# Nanobody substitutions against a Bacteroides endonuclease/exonuclease/phosphatase family protein

The target was an endonuclease/exonuclease/phosphatase family protein from Bacteroides.

Target sequence: MKNGDFGLSETPDSIGKKGWDAACERIVTWAVLKDKVSGREIAAFNTHFDHVGKVARRESAVLILEKIKQMAGDLPVIVIGDFNGTVDSEPVTVLTEGGMKNACVTAKVAYGPTWSFHDFGRIPVEKRRLIDFIFIKGAVEVERYRTIDDKPDNGYLSDHVPVMAILKL

Starting nanobody, numbered sequentially: EVQLVESGGGLVQAGGSLRLFCAASGFTISDEVFAWLRQAPGKRREWVALISRSGLPLYADSVKDRFTISRDNAKNTVSLQMNSLKPEDTAIYFCARYDFGNFDLWGQGTQVTVSS

Backbone model:
């Protein structure tokens, strides 16, 4: 099974470098996964874009598209993570204009709130933003999409709610 | 012939409201993704609202809580309710069908002008 990582920077092969105007060192982790039932393979990429650097977020999306071309070939692709940008932001529009589908846009059926970040509930519902996404490319469809706002009786598990997609290969 | 036609634009005072309509003909809007985009003089076109395949509305930060996108499958229309309008909202507004990061069908645009 093929896997690896790369840095979100001008020198992706050098892990641990801040890229462009980033506040943090950021990486992408990736793997080719095999569906045990169908035998079909999928390339999965997981990341967390920088929260400060606008150039870094844009260039990170560009770099991911380049890496997909190099490493995934004709395989279906999933890119998941916290992109620190809304659906209209450059990192998201770079990915979708580069041929990726946003799961929350293309799903046949969707449930849950239209936000992911709530800062442990401190942000009023009407101010909350969707900044976590699942993108797909290739021979894969989004059957269902959901943000999961279930929580313990009097607490939060995270300052984000999970996003989930059920895909058909 | 497949087309989108916008209407409802006009001149309005700051703080006022307008509703834009996008009528589709030659195809059914159900299960399609639509967006409203705008282009102010001297600026690049930007999208402001999108309604997903499943009917989820998504908004640009600049218009969130002031604009509402909706779909009426029976009338084959998409609409944009614009409240609390600001001079910065002055632009030509376009309705477009969205597919794979591309807008493959566009309306002609309708002018919205917000005076101070």
């Amino acid at each position: 099974m093929k896997n690896g990582d790369f840095g979100l920077s001008e020198t992706p092969d050098s892990i641990g470098k801040k890229g462009w105007d980033a506040a943090c060192e950021r990486i992408v982790t990736w793997a080719v996964l095999k569906d045990k039932v169908s035998g079909r393979e999928i390339a999965a990429f997981n990341t967390h874009f920088d929260h400060v650097g606008k150039v870094a977020r844009r260039e990170s999306a560009v770099l991911i598209l380049e890496k997909i071309k190099q490493m995934a070939g004709d395989l279906p692709v999933i890119v998941i993570g916290d992109f620190n940008g809304t659906v209209d932001s450059e990192p998201v529009t770079v990915l979708t204009e580069g041929g990726m589908k946003n799961a929350c846009v293309t799903a046949k059926v969707a449930y849950g709130p239209t936000w992911s970040f709530h800062d442990f509930g401190r942000i009023p519902v009407e101010k909350r933003r969707l900044i976590d996404f699942i993108f797909i490319k290739g021979a894969v469809e989004v059957e269902r999409y959901r943000t999961i706002d279930d929580k313990p009786d009097n607490g939060y598990l995270s300052d984000h709610v999970p996003v989930m997609a059920i895909l058909k290969l | 012939e497949v087309q989108l036609v916008e209407s409802g634009g006009g001149l309005v005072q700051a703080g006022g409201s307008l509703r834009l309509f996008c009528a589709a003909s030659g195809f059914t809007i159900s299960d399609e993704v639509f967006a409203w985009l705008r282009q102010a003089p001297g600026k690049r076109r930007e999208w402001v609202a999108l309604i997903s395949r499943s009917g989820l509305p998504l908004y640009a930060d600049s218009v969130k809580d002031r604009f509402t996108i909706s779909r009426d499958n029976a009338k084959n229309t998409v609409s944009l309710q614009m409240n609390s309008l600001k001079p910065e909202d002055t632009a030509i507004y376009f309705c477009a069908r969205y597919d794979f990061g591309n807008f493959d069908l566009w309306g002609q645009g309708t002018q919205v002008t917000v005076s101070s």

All structures and binding effects were predicted computationally rather than measured.

## 1. N102->R

Binder N102, in CDR3, had no stable contact with the target. Variant N102->R was predicted to preserve affinity, and the starting design remained the incumbent. Arginine found no lasting partner either, suggesting that this position lay outside the interface.

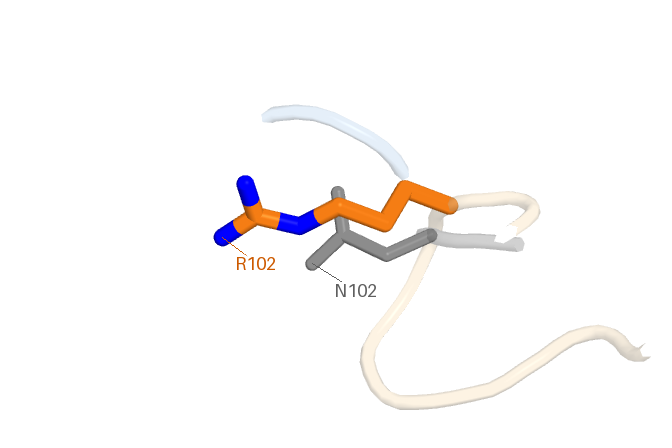
N102->R, with no target residue near enough to draw; close-ups show the old side chain in gray, the new in orange and target residues in blue. Each close-up shows one of several predicted models, with close polar atoms joined by dashes; the text counts only contacts that most of the models share.

## 2. R53->Y

R53, in CDR2, formed a backbone-to-backbone hydrogen bond with target V105 and lay against T106 and K108. With R53->Y, the modelled complex weakened sharply. The variant could not be placed reliably, so the cause was uncertain, but a rigid ring may have fitted poorly where flexible arginine had lain.

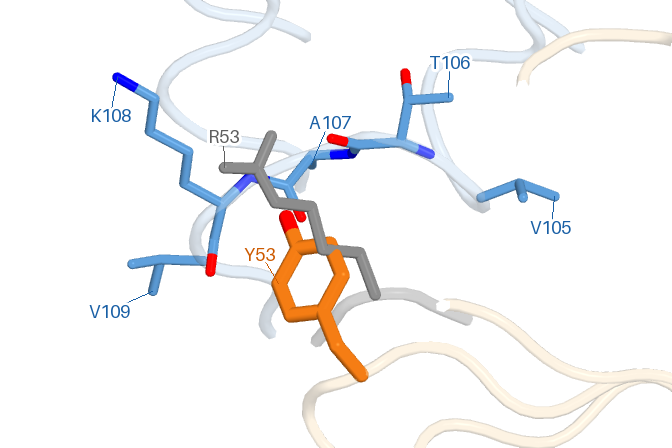
R53->Y overlaid on the earlier pose, with target V105, T106 and K108.

## 3. S54->R

S54, in CDR2, rested on target strand residues V109 and A110. Compared with the incumbent, the binder carrying S54->R showed a large loss of predicted affinity. No dependable binding mode emerged. Arginine was probably too long for the space, and its charge may have been unwelcome near target K108.

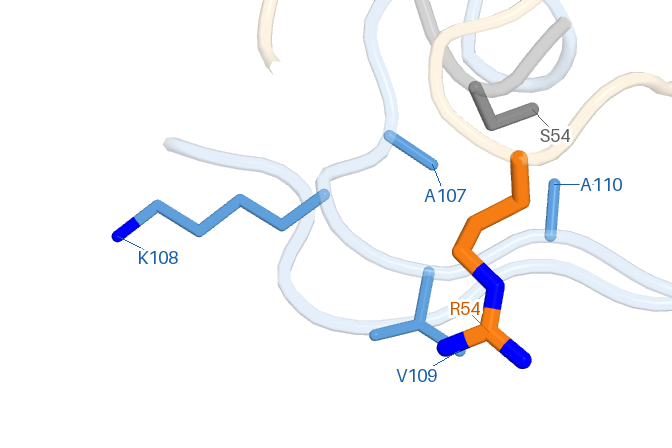
S54->R beside target K108, V109 and A110.

## 4. P57->N

P57, in CDR2, only grazed target T114. Variant P57->N was predicted to lower affinity greatly, and its position on the target was unresolved. So slight a contact did not explain the loss. Proline restricts the backbone and may have held the neighbouring binder residues L56 and L58 in place.

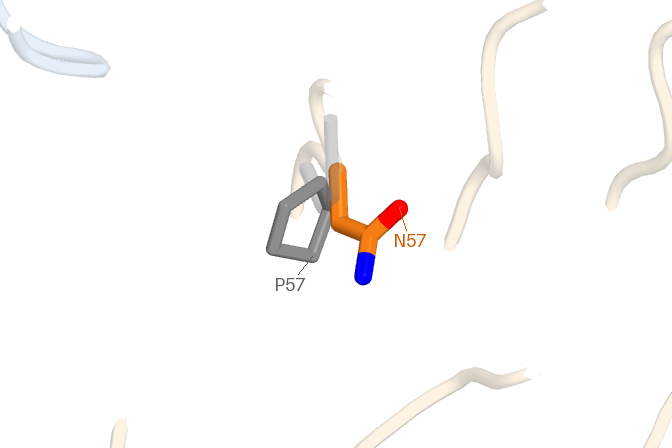
P57->N, with no target residue near enough to draw.

## 5. S52->I

S52, in CDR2, sat against target helix residue V105. Owing to S52->I, the computed complex became much weaker. It had no well-defined geometry. Although isoleucine suits valine chemically, its branched bulk probably could not fit where serine had.

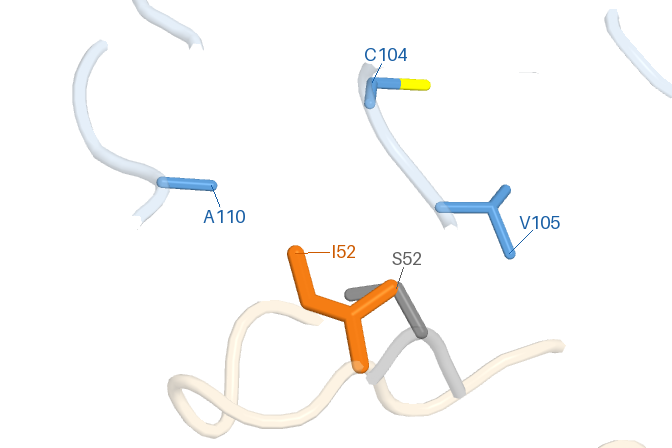
S52->I beside target C104, V105 and A110.

## 6. V33->E/F100->L

Binder V33, in CDR1, contacted target V105, and binder F100, in CDR3, contacted target K101. Relative to the incumbent, V33->E/F100->L showed a steep fall in predicted affinity and could not be docked with certainty. Burying glutamate against valine would be costly, but the loss of the aromatic ring could also have contributed.

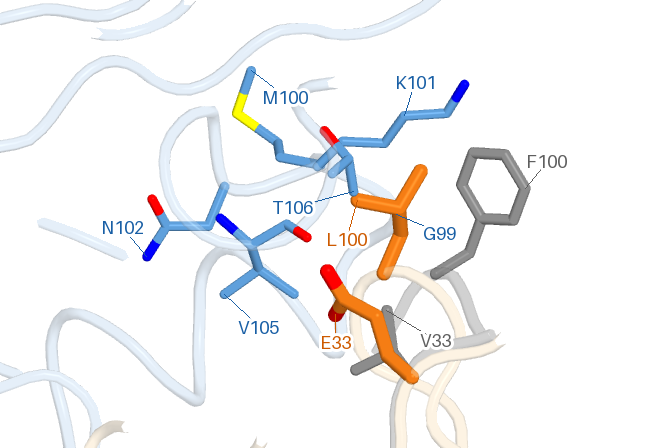
V33->E/F100->L overlaid on the earlier pose, with target K101, V105 and T106.

## 7. G101->N

Binder G101, in CDR3, lightly touched target T96 and E97. Variant G101->N was predicted to enhance affinity and became the incumbent. Asparagine hydrogen-bonded to the backbone of target T96 and M100 and rested on G99, while binder F100 gained contact with V105. The short amide probably satisfied exposed backbone groups at the end of the target helix, which glycine had no side chain to reach.

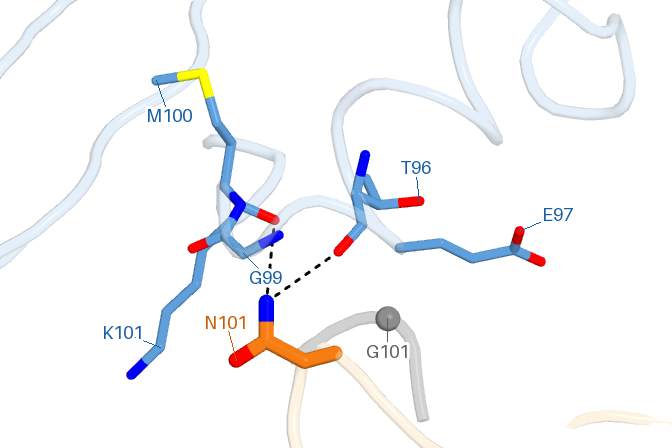
G101->N beside target T96, G99 and M100.

## 8. R53->K

Binder R53 lay along target T106 and K108, its backbone bonded to V105. With R53->K, the modelled complex weakened severely, and no trustworthy placement was found. Lysine kept the charge and could in principle make the same backbone bond. Together with round 2, this suggested a need for arginine's reach or its guanidinium group.

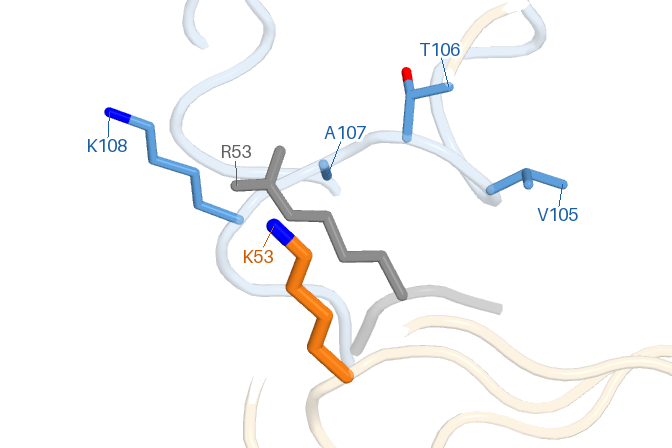
R53->K beside target V105, T106 and K108.

## 9. S52->A

Binder S52 contacted target V105. Compared with the incumbent, the binder carrying S52->A gained predicted affinity, and the substitution was kept alongside N101. Alanine maintained the V105 contact, while binder L56 reached target A110 and binder Y98 regained a starting hydrogen bond to T96. Removing a hydroxyl from a nonpolar contact probably helped. Unlike isoleucine, alanine did so without adding bulk.

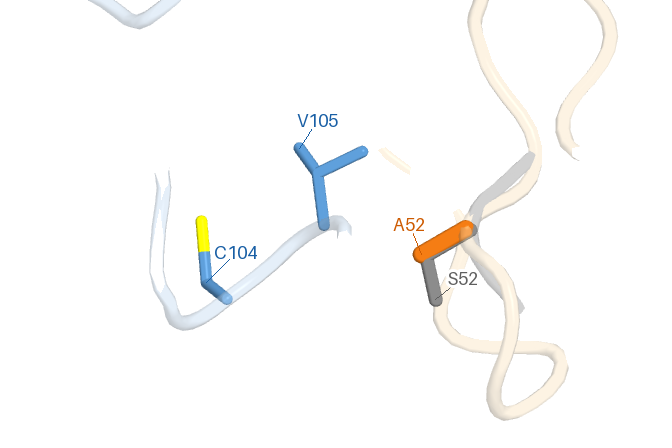
S52->A beside target C104 and V105.

## 10. P57->K

Binder P57 made only marginal contact with target T114. Variant P57->K was predicted to lower affinity. Lysine touched T114 just as lightly, but binder L56 shifted from target A110 to C104. That movement was consistent with proline shaping the loop, as inferred in round 4.

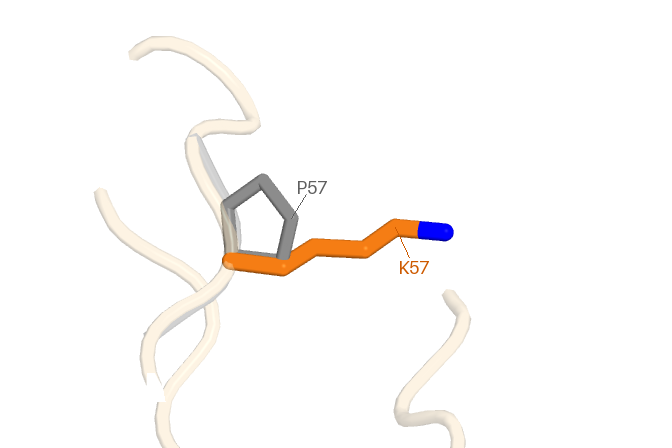
P57->K, with no target residue near enough to draw.

## 11. R53->Y/L56->F

In the incumbent, R53 hydrogen-bonded to the backbone of target V105 and T106 and contacted K108, while L56, also in CDR2, lay on A110 and T114. Owing to R53->Y/L56->F, the computed complex weakened greatly.

Tyrosine lost those hydrogen bonds and merely brushed target T106, A107 and K108, and binder Y98 lost its bond to T96. Phenylalanine kept leucine's contacts and added target C104 and Y145. Given round 2, R53->Y was the likelier cause, and the effect of L56->F alone remained unknown.

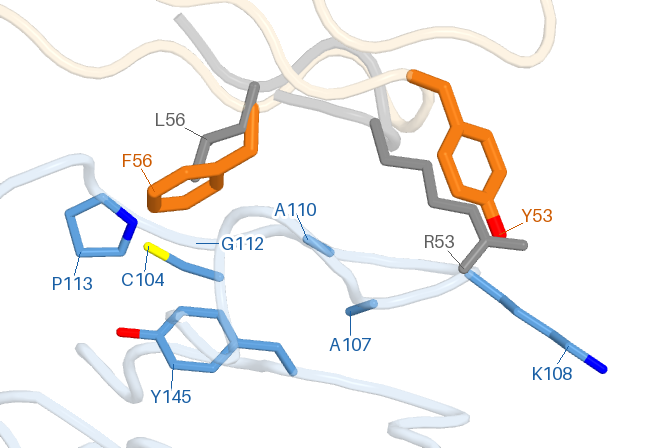
R53->Y/L56->F beside target C104, K108, A110 and Y145.

## 12. L56->W/F100->D

Binder L56 contacted target A110 and T114, and binder F100 contacted K101, V105 and T106. Relative to the incumbent, L56->W/F100->D showed a gain in predicted affinity. Both substitutions were carried forward with A52 and N101.

Tryptophan spread over target C104, A110, P113, T114, L130, Y145 and T147 and hydrogen-bonded to the G112 backbone. Its indole, a broad ring system with an NH donor, appeared to fill a hollow that leucine had only partly occupied. Aspartate gave up V105, stayed against positively charged K101 and hydrogen-bonded to T106. Either or both could have produced the gain.

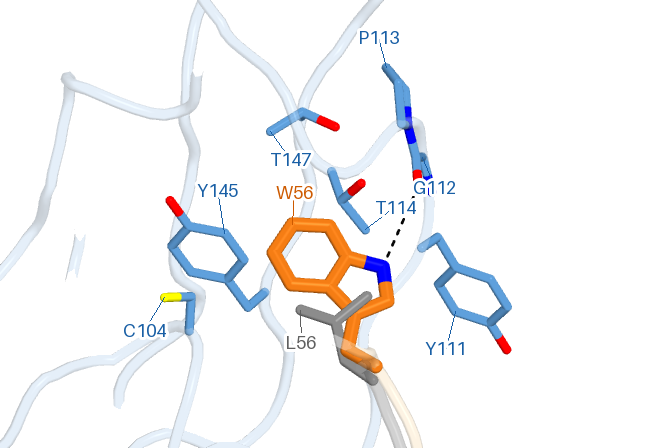
L56->W beside target C104, G112, P113, T114, Y145 and T147.

## 13. N101->R

Binder N101 hydrogen-bonded to the backbone of target T96 and M100 and rested on G99. Variant N101->R was predicted to reduce affinity. Arginine kept only a faint contact with T96. Although a good donor, it was probably too long to engage the backbone groups that asparagine had reached.

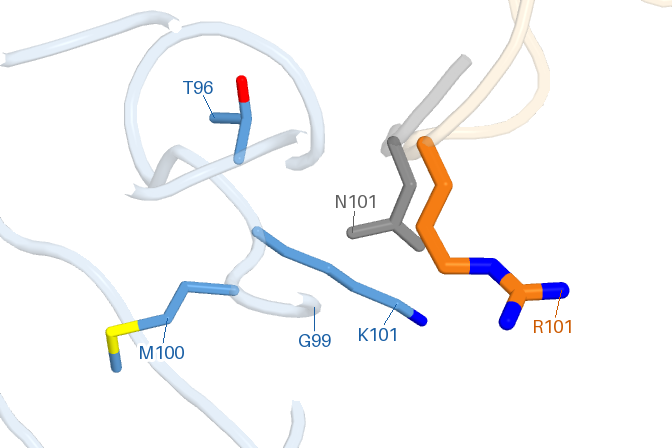
N101->R beside target T96, G99 and M100.

## 14. S54->N

Binder S54 lay on target V109 and A110. With S54->N, the modelled complex weakened. Asparagine kept those contacts and added hydrogen bonds to the backbone of target C104 and A107, and binder D65 formed a salt bridge with K127. However, binder W56 lost contact with L130. The contacts did not clearly explain the decline, although crowding would fit both this result and that of S54->R.

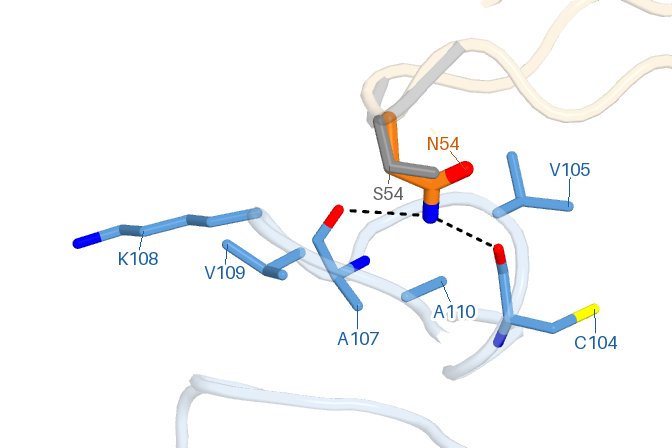
S54->N beside target C104, A107, V109 and A110.

## 15. N101->L

The amide of binder N101 bonded to the target backbone at T96 and M100, next to G99. Compared with the incumbent, the binder carrying N101->L lost predicted affinity. Leucine, similar in size but nonpolar, retained only the G99 contact. This suggested that hydrogen bonding mattered more here than filling space.

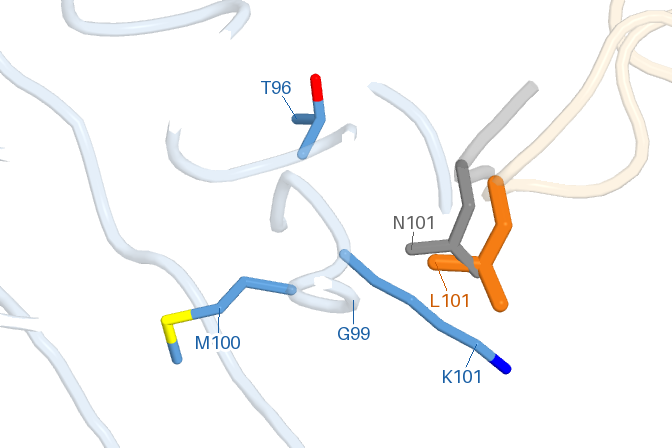
N101->L beside target T96, G99 and M100.

## 16. L58->T

L58, in CDR2, sat against target loop residue V87. Variant L58->T was predicted to lower affinity. Threonine scarcely reached V87, and the shorter, more polar side chain probably left this hydrophobic patch poorly covered.

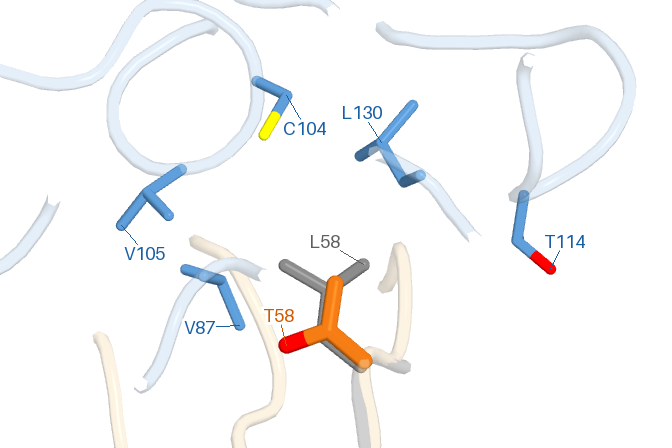
L58->T beside target V87, C104 and V105.

## 17. Y98->W/D100->F

In CDR3, Y98 contacted target V105, while D100 lay against K101 and hydrogen-bonded to T106. Owing to Y98->W/D100->F, the computed complex weakened. Tryptophan only skimmed target T96 and V105. The restored phenylalanine contacted K101, V105 and T106 but lacked the hydrogen bond. A poor fit of the larger ring and the loss of aspartate were both plausible causes, and they could not be separated.

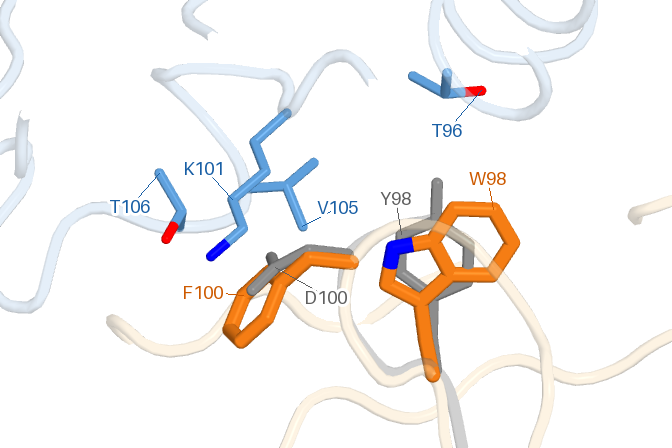
Y98->W/D100->F beside target T96, K101, V105 and T106.

## 18. L58->H/N101->D

Binder L58 covered target V87, and binder N101 bonded to the backbone of T96 and M100. Relative to the incumbent, L58->H/N101->D showed a large loss of predicted affinity.

Histidine kept V87 and added C104, while binder W56 gained Y111 but lost C104, L130 and its G112 hydrogen bond. D101 retained only a slight contact with T96, although binder D100 gained a salt bridge with target K101. Aspartate cannot donate to backbone carbonyls, and histidine may have displaced W56, so both could have contributed.

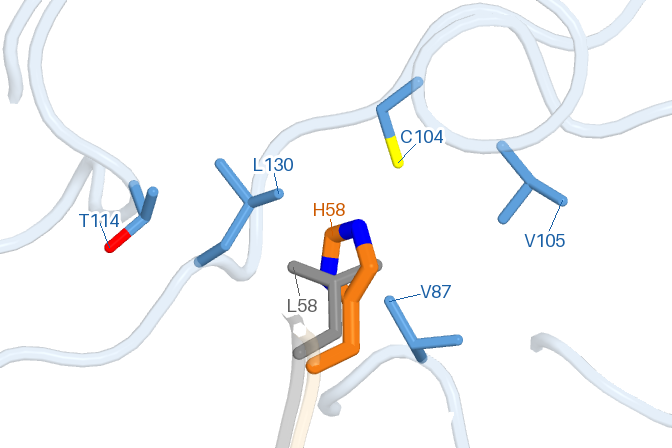
L58->H beside target V87, C104, T114 and L130.

## Best design and target preferences

The best design was the incumbent from round 12, carrying S52->A/L56->W/F100->D/G101->N. It was predicted to bind far better than the starting nanobody, with a confidently modelled interface.

Final sequence: EVQLVESGGGLVQAGGSLRLFCAASGFTISDEVFAWLRQAPGKRREWVALIARSGWPLYADSVKDRFTISRDNAKNTVSLQMNSLKPEDTAIYFCARYDDNNFDLWGQGTQVTVSS

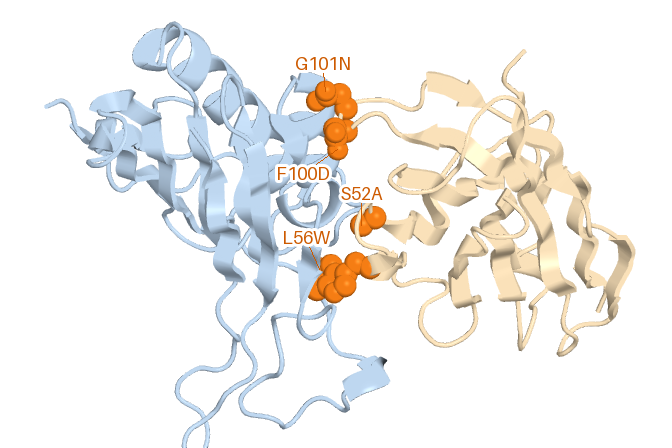
The final complex, with the target in pale blue, the binder in pale orange and the side chains changed from the start as orange spheres.

The predictions favored a largely nonpolar surface around target V105, supplied by binder V33, L50, A52 and Y98. Position 52 did best small and nonpolar. The rest of CDR2 was similarly selective: arginine at 53 along target V105 and T106, compact serine at 54 against V109 and A110, proline at 57, apparently for loop shape, and leucine at 58 over V87.

In CDR3, the predictions favored a short, neutral amide at 101 to bond with the target backbone at T96 and M100. Tryptophan at 56, in the hollow between target C104, P113 and Y145, and aspartate at 100, beside K101 and T106, were supported only as a pair. Framework contacts from binder W47, D61, K64 and D65 to target V87, D88 and E126 to R129 were present but untested, and binder position 102 tolerated arginine.

The predictions disfavored replacing R53, even with lysine, or removing P57. They also argued against added bulk at 52 or 54, a shorter polar residue at 58, and a long charged or purely hydrophobic residue at 101. Additional hydrogen bonds, as with N54, did not guarantee better predicted binding.